# Mutations in a nanobody designed against a bacterial ABM domain-containing protein

The starting design was a 123-residue nanobody set against helices, a strand and loops of a bacterial ABM domain-containing protein. All structures and binding outcomes here were computed, and none was measured in an assay.

Target: MADGSFRLIIRQGINVGKIYDFRKLAEEFTSCTQAEEPGTLGYEWFVNEDGSECYLNEYYRDSEAFLTHFASIGPKIGQMLTISPLLEAIVLGDPSAEVKRALSMLEPKYYMPVVGFCR

Starting nanobody: QVQLQESGGGLVQAGGSLRLSCAASGQTDGIKTMGWFRQAPGKEREFVALINWRNGSTYYADSVQGRFTISRDNAETTVYLQMNSLKPEDTAVYYCAALGKTRGSPPSYRYYWGQGTQVTVSS

In silico complex, binder last:
Amino acid sequence: MADGSFRLIIRQGINVGKIYDFRKLAEEFTSCTQAEEPGTLGYEWFVNEDGSECYLNEYYRDSEAFLTHFASIGPKIGQMLTISPLLEAIVLGDPSAEVKRALSMLEPKYYMPVVGFCR
Amino acid sequence: QVQLQESGGGLVQAGGSLRLSCAASGQTDGIKTMGWFRQAPGKEREFVALINWRNGSTYYADSVQGRFTISRDNAETTVYLQMNSLKPEDTAVYYCAALGKTRGSPPSYRYYWGQGTQVTVSS
């Protein structure tokens, strides 16, 4: 059953020559999120072998937690978009209509819960 | 595979307006997103605005929010940037960008870029 939590998984490209700048900005996003957002339960970046792509795995306690994060990262998203296009997005869970509107730029694929646990 | 041609740049006084256009041609059926970036002399290229091609959702850089409007014409495969209340710091070469699907197996997405159009805002 849905418990209000969900994951957002984003695939991003990394512009040629920008892997260092990308890693610095990702670290900055992560530090701010970890310090300020107790409702963001997971925030993990994974880069492929040649540094051309990244998967970002975001885990939110509920829809309000995501909306808090979205408002917080607004000033920094433009810096990220300059060096890293957002290519695809997947939502695992059933967030609120407001979250779906906020994510509409990414046109995420939505997958509803079936069964599982997370410690 | 996607060619982009910008137009509409020029010289304008501060407080004025300009409308940029970008026509896409070639294999445009795979375009997911289009938008605008800009590069001032001696600076790195920076994000300005994006529009999702299918649903029309938009996103803007903080520095242009409320002054610039991105829009699209799907029939002509053209994106526009209406720039109002222009400031000297908006002076730059403006590049059109399209995020389009490649022909690989599996297919992937990449950005395609135009050649740029100069916008100069005098005080």
């Amino acid at each position: 059953m849905a418990d209000g939590s969900f994951r957002l998984i984003i695939r991003q490209g990394i512009n040629v020559g920008k892997i260092y700048d990308f890693r610095k900005l990702a670290e900055e996003f992560t530090s701010c999120t970890q310090a300020e957002e107790p409702g963001t339960l997971g925030y993990e970046w994974f880069v492929n072998e040649d540094g051309s792509e990244c998967y970002l795995n975001e885990y939110y306690r509920d829809s309000e937690a995501f909306l808090t994060h979205f408002a917080s990262i607004g000033p920094k998203i433009g810096q990220m978009l300059t060096i890293s296009p957002l290519l695809e997005a997947i939502v695992l869970g059933d967030p609120s209509a407001e979250v779906k509107r906020a994510l509409s730029m990414l046109e995420p694929k939505y997958y509803m819960p079936v069964v599982g646990f997370c410690r | 595979q996607v060619q982009l041609q910008e137009s509409g740049g020029g010289l304008v006084q501060a407080g004025g307006s300009l409308r940029l256009s970008c026509a896409a041609s070639g294999q445009t059926d795979g375009i997911k997103t289009m938008g605008w970036f800009r590069q001032a002399p001696g600076k790195e290229r920076e994000f300005v605005a994006l529009i999702n091609w299918r649903n029309g959702s938009t996103y803007y850089a903080d520095s242009v929010q409320g002054r610039f409007t991105i829009s699209r014409d799907n029939a002509e495969t053209t994106v526009y940037l209406q720039m109002n209340s222009l400031k000297p710091e908006d002076t730059a070469v403006y590049y059109c960008a399209a995020l389009g699907k490649t022909r690989g197996s599996p297919p992937s997405y990449r950005y395609y870029w135009g050649q740029g159009t100069q916008v100069t805002v005098s005080s």

Numbering runs sequentially along each chain, without an antibody scheme. The binder's F47, L50 and Y59 packed around target L81, while its CDR2 residues N52, R54, N55 and S57 engaged target S104, M105 and E107. Binder K32, L99 and Y111 met target P85 and L87, and framework E44 paired with target K18.

Each round mutated the parent sequence, meaning the best design up to that point.

## Round 1: Y111E

When Y111E was modeled, the complex was strongly destabilized. The CDR3 tyrosine had packed on target P85, and the glutamate variant had no reliable pose. This parent may have depended on the ring's contact with the proline.

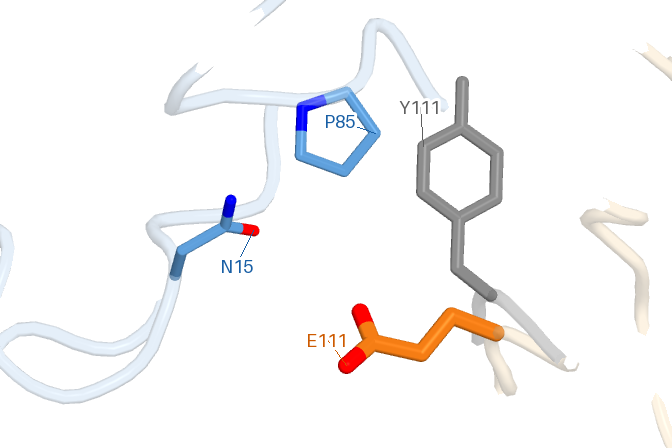
Y111E near target N15 and P85, with the old side chain gray, the new one orange and target residues blue. Throughout, dashed lines are the polar contacts of just the one model drawn; some don't hold up in repeat predictions, and the text doesn't count them.

## Round 2: L50D

The L50D variant was predicted to bind far less tightly than the parent sequence. L50 in CDR2 had rested against target L81, and with aspartate no dependable placement emerged. Burying a charge against leucine was probably costly.

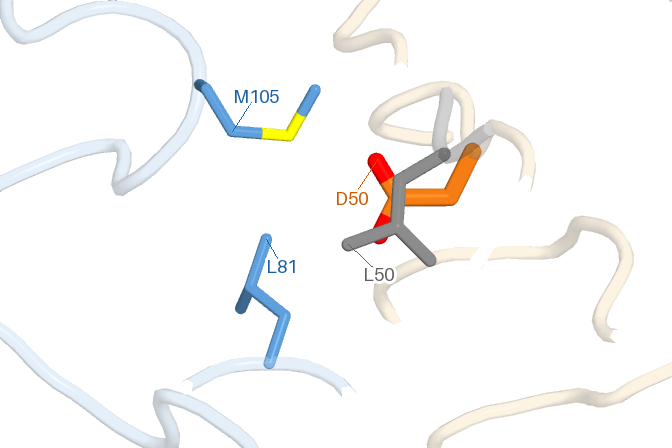
L50D near target L81 and M105.

## Round 3: L50Q/Y109L

With L50Q/Y109L, computed affinity fell sharply and the pose became uncertain. Glutamine put a polar group beside target L81, while Y109 in CDR3 had only grazed target R11, L87 and E88. The result fitted a nonpolar preference at binder position 50, although either mutation could have been responsible.

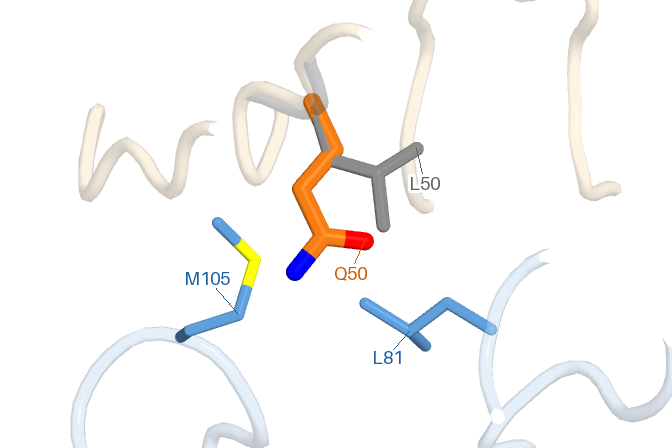
L50Q near target L81 and M105.

## Round 4: N55L/Y109L

Modeling N55L/Y109L greatly destabilized the complex. Binder N55 had hydrogen-bonded to the backbone of target S104, whereas leucine could only pack against S104 and E107. Binder L109 reached target L87, but binder K32 and L99 lost hold of that residue, and L50 left target L81. The new packing apparently did not offset these losses.

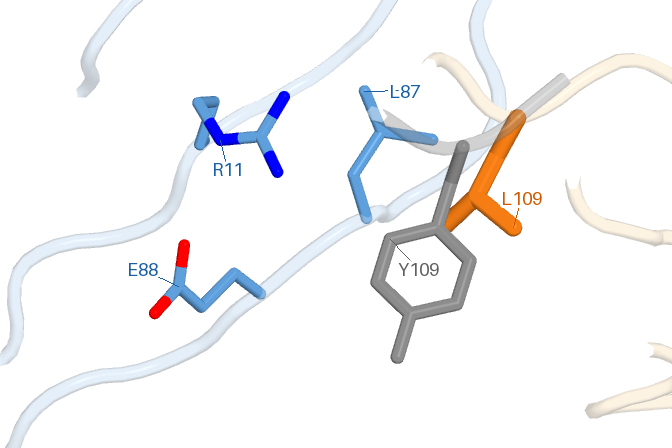
Y109L near target R11, L87 and E88.

## Round 5: S108I/Y111V

The S108I/Y111V variant was expected to bind much more weakly and could not be placed reliably. In CDR3, S108 had brushed target R11 and E53, a charged setting ill suited to isoleucine. Valine also removed the ring from target P85, so either change may have hurt.

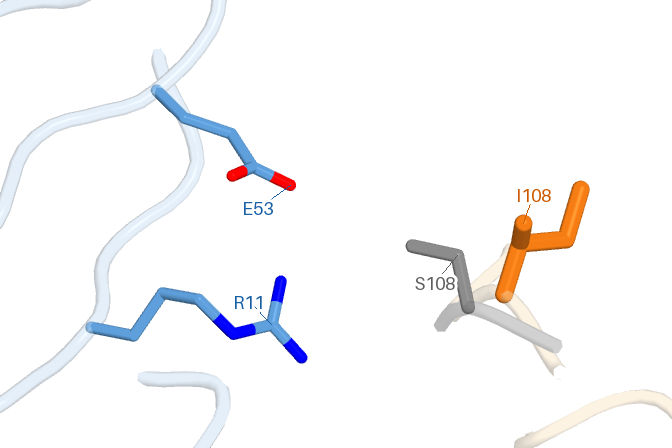
S108I near target R11 and E53.

## Round 6: N52S/R54I

N52S/R54I lowered predicted affinity steeply, leaving no trustworthy pose. Binder N52 had hydrogen-bonded to target E107 and the M105 backbone, and binder R54 had formed a salt bridge with E107. Serine has less reach and isoleucine no charge, so both plausibly loosened the hold of CDR2.

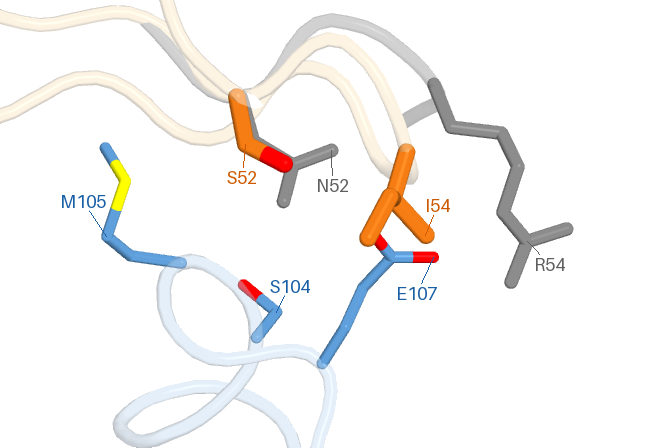
N52S/R54I near target S104, M105 and E107.

## Round 7: K32R/R54S

When K32R/R54S was modeled, the complex was destabilized. In CDR1, R32 kept the lysine's hydrogen bond to the target L87 backbone, added one to the L86 backbone and packed on L87. Binder F37 and Y109 also gained packing. However, S54 offered target E107 only a hydrogen bond, and losing the salt bridge may have outweighed the gains.

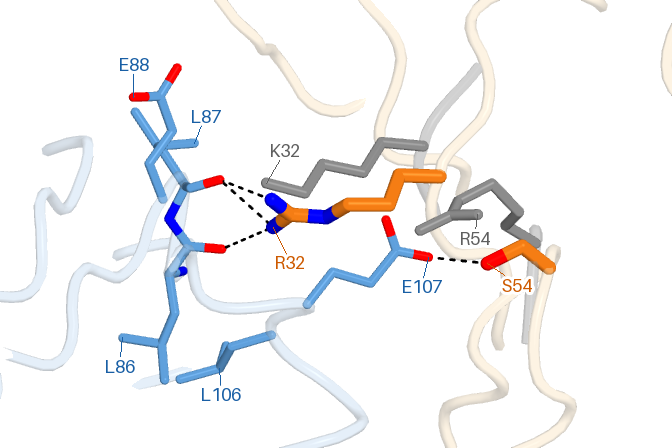
K32R/R54S near target L86, L87, E88 and E107.

## Round 8: K32R/T33R

The K32R/T33R variant was predicted to bind more tightly and became the parent sequence. Binder R32 kept the backbone bond to target L87 and formed a salt bridge with E88. T33 had made no stable contact, but R33 hydrogen-bonded to the backbones of target L86 and M105 and packed on M105. Arginine's length and hydrogen-bond donors seemed suited to spanning these loops, although neither mutation was tested alone.

Elsewhere, binder F37 gained packing on target L81 and T82, and Y59 on target F70. Binder E44 lost its salt bridge, F47 its backbone bond to target T82, and L50 its contact with target L81.

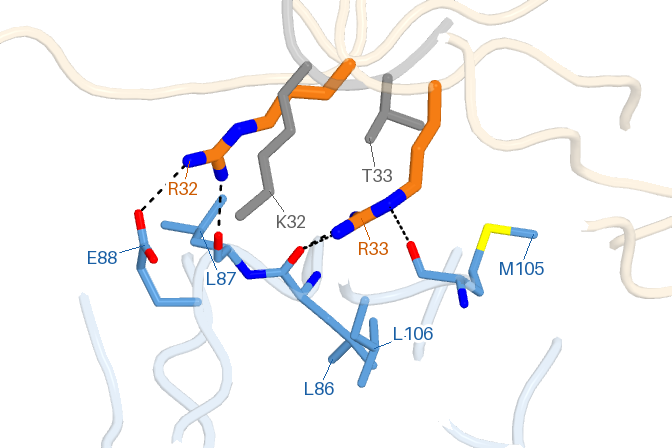
K32R/T33R near target L86, L87, E88 and M105.

## Round 9: T58I/S108A

With T58I/S108A, computed affinity fell. In CDR2, I58 only skimmed target M105, as threonine had, and A108 gave up the serine's faint contact with target L87. These small changes did not readily explain the result, but binder R32 also lost its salt bridge, and F37 its packing on target T82.

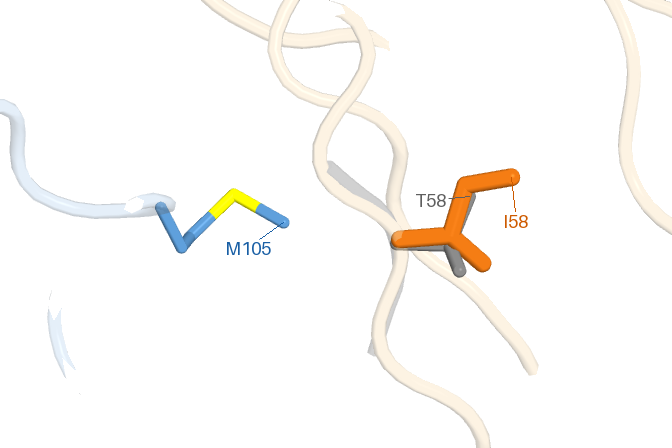
T58I near target M105.

## Round 10: Y111E

Modeled on the current parent sequence, Y111E stabilized the complex and was carried forward. Glutamate preserved the tyrosine's packing on target P85 and added a hydrogen bond to N15. Binder Y109 gained a hydrogen bond to target E88, Y59 bonded to the target G74 backbone, and L99 moved from target P85 to L87. Binder R32 lost its bonds to target L87 and E88.

The same mutation had been strongly unfavorable in round 1. The CDR1 arginines may have anchored the binder well enough for it to give up the ring and use a polar partner.

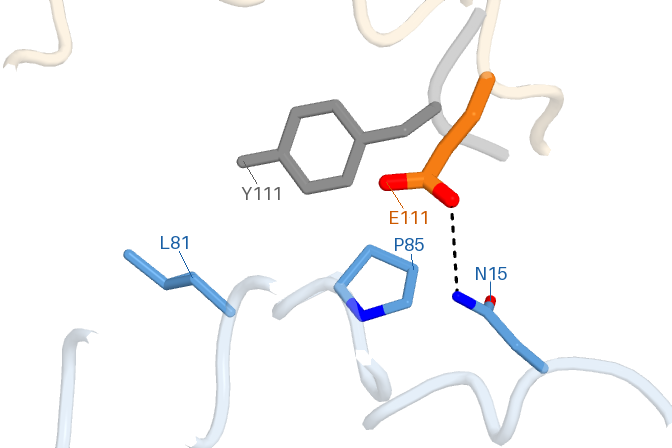
Y111E near target N15, L81 and P85.

## Round 11: R54S/Y59F

The R54S/Y59F variant was expected to bind less tightly. S54 again reduced the salt bridge with target E107 to a hydrogen bond. F59 in CDR2 extended its packing from target I77 to F70 and L81, but lacked the hydroxyl that had bonded to the G74 backbone. Binder S57 also switched its hydrogen bond from target S104 to the M105 backbone. Extra packing apparently could not replace the lost polar contacts.

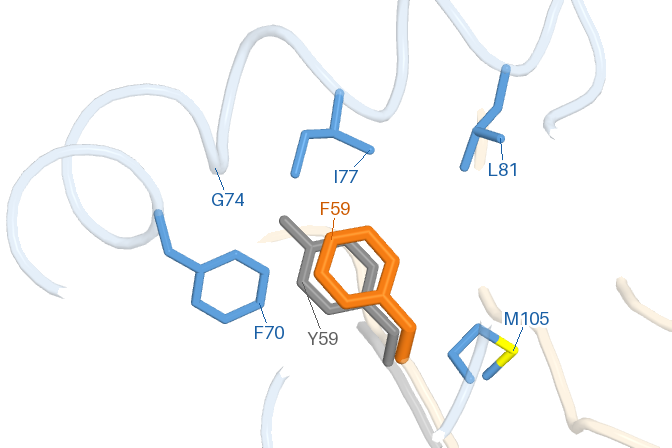
Y59F near target F70, G74, I77 and L81.

## Round 12: K101L/P106Y

K101L/P106Y cut predicted affinity severely, and no reliable pose remained. Leucine removed the salt bridge between CDR3 K101 and target E88. Binder P106 had made no lasting contact, but replacing it may have altered the loop's shape.

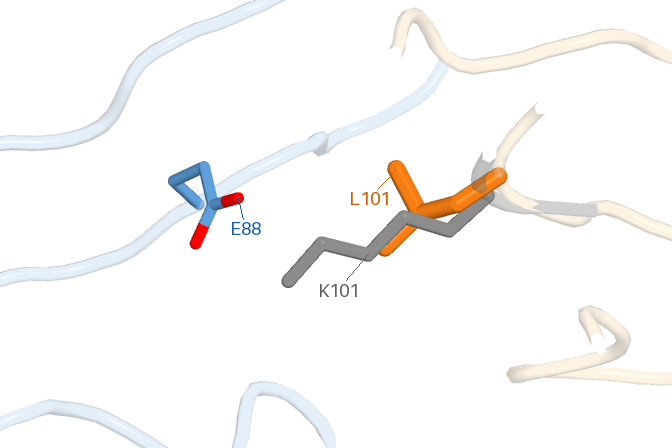
K101L near target E88.

## Round 13: R54S/L99F

When R54S/L99F was modeled, the complex was heavily destabilized and its arrangement uncertain. Serine removed the positive charge facing target E107. The larger loss than in earlier R54S variants suggested that phenylalanine also fitted poorly where CDR3 L99 had packed on target L87.

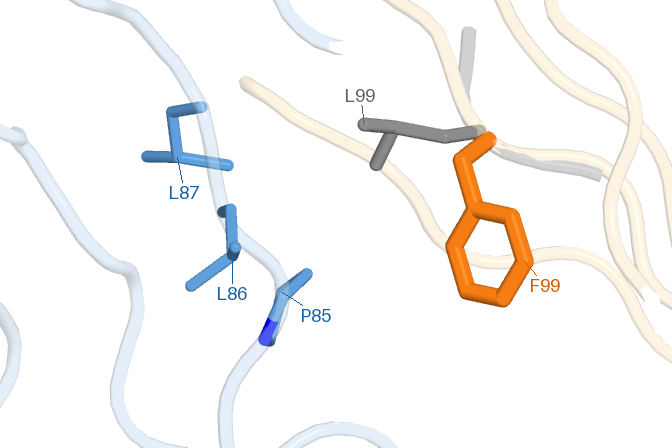
L99F near target P85, L86 and L87.

## Round 14: G100R

The G100R variant was predicted to bind far more weakly and had no credible placement. G100 had no persistent target contact, so lost contacts did not explain this. CDR3 may have needed glycine's small size or backbone freedom.

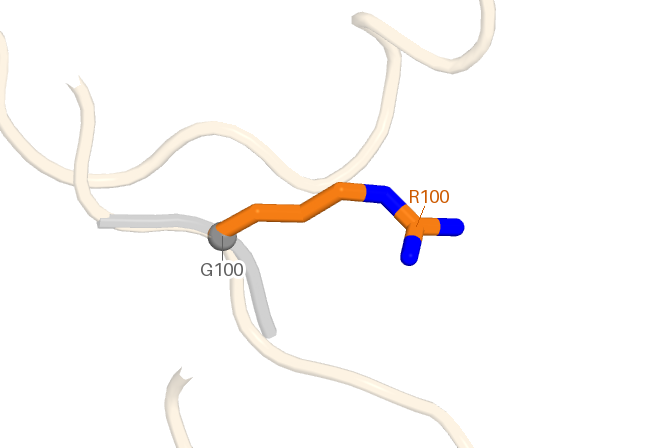
G100R, with no target residue close enough to be drawn.

## Round 15: L50V/L99S

With L50V/L99S, computed affinity dropped sharply and the pose was unresolved. In the parent sequence, L50 packed on target M105 and L99 on target L87. Shorter valine and polar serine probably covered these nonpolar side chains less well, though their effects were not separated.

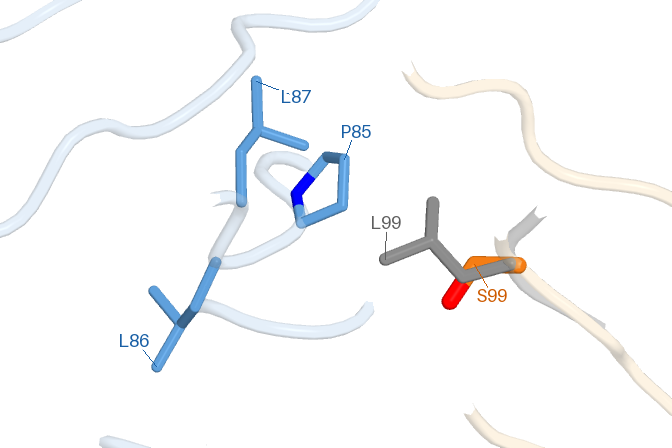
L99S near target P85, L86 and L87.

## Round 16: P107Y

Modeling P107Y strongly destabilized the complex, leaving no dependable pose. This CDR3 proline had been only in glancing contact with target R11 and E88. A changed loop shape or crowding by tyrosine was therefore a likelier cause than lost contact.

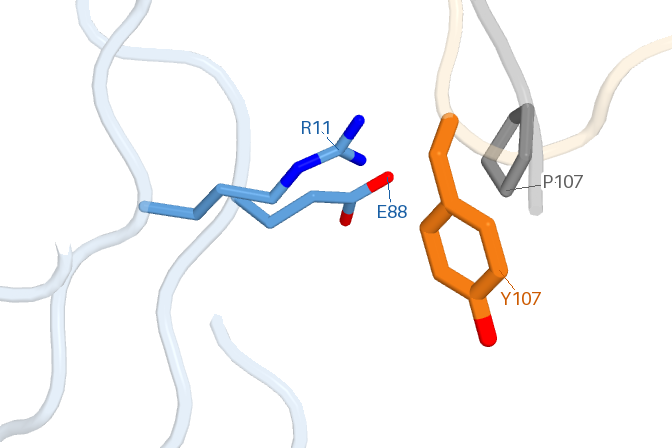
P107Y near target R11 and E88.

## Round 17: R33L/N52S

The R33L/N52S variant was expected to bind much less tightly, and its placement was unreliable. Binder R33 and N52 had both packed on target M105 and bonded to its backbone, with R33 also reaching the L86 backbone. Leucine's side chain cannot form such bonds, and serine may have been too short.

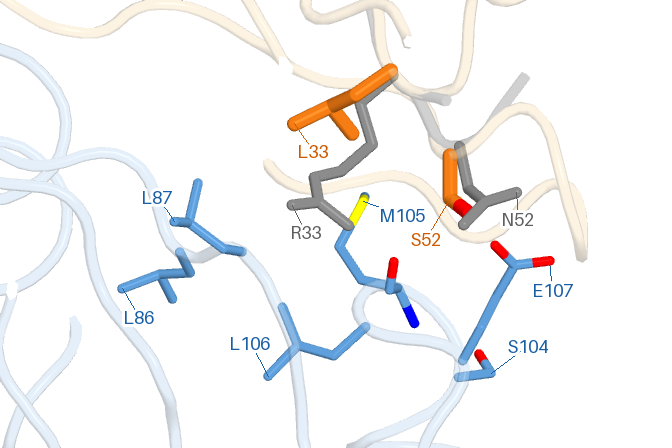
R33L/N52S near target L86, M105 and E107.

## The final design

The best design carried K32R/T33R/Y111E. It was predicted to bind far better than the starting design, and its interface was modeled with confidence.

Final nanobody: QVQLQESGGGLVQAGGSLRLSCAASGQTDGIRRMGWFRQAPGKEREFVALINWRNGSTYYADSVQGRFTISRDNAETTVYLQMNSLKPEDTAVYYCAALGKTRGSPPSYREYWGQGTQVTVSS

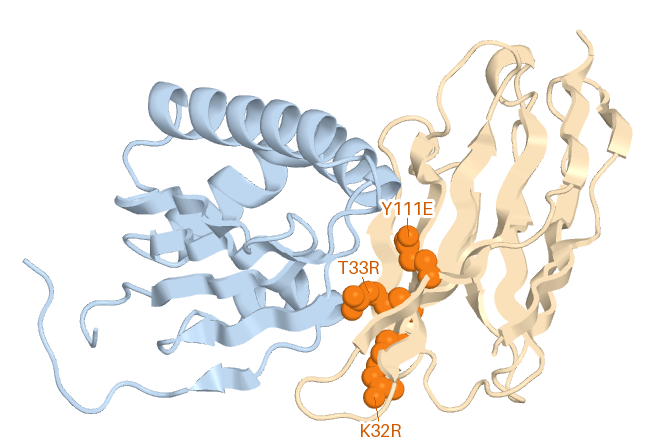
The final complex, with the target pale blue, the binder pale orange and side chains that differ from the start as orange spheres.

## What the target wants from a binder

The predictions favored nonpolar cover for the target's hydrophobic side chains: binder F37 and F47 on L81, Y59 on I77, L50 on M105, and L99 and Y109 on L87. They also favored hydrogen bonds to exposed target backbone, from binder R33 to L86 and M105, N52 to M105, N55 to S104, Y59 to G74 and Y109 to L87. Positive side chains at binder positions 54 and 101 suited target E107 and E88. Glutamate at binder position 111, bonding to target N15, was favored only with the CDR1 arginines present.

The clearest changes to avoid were aspartate at binder position 50 and bulky replacements of binder G100 or P107, although those last residues made little or no target contact. Variants that lost R54, replaced L99 or shortened N52 also fared worse in the predictions, but always alongside another mutation, so those preferences were less certain.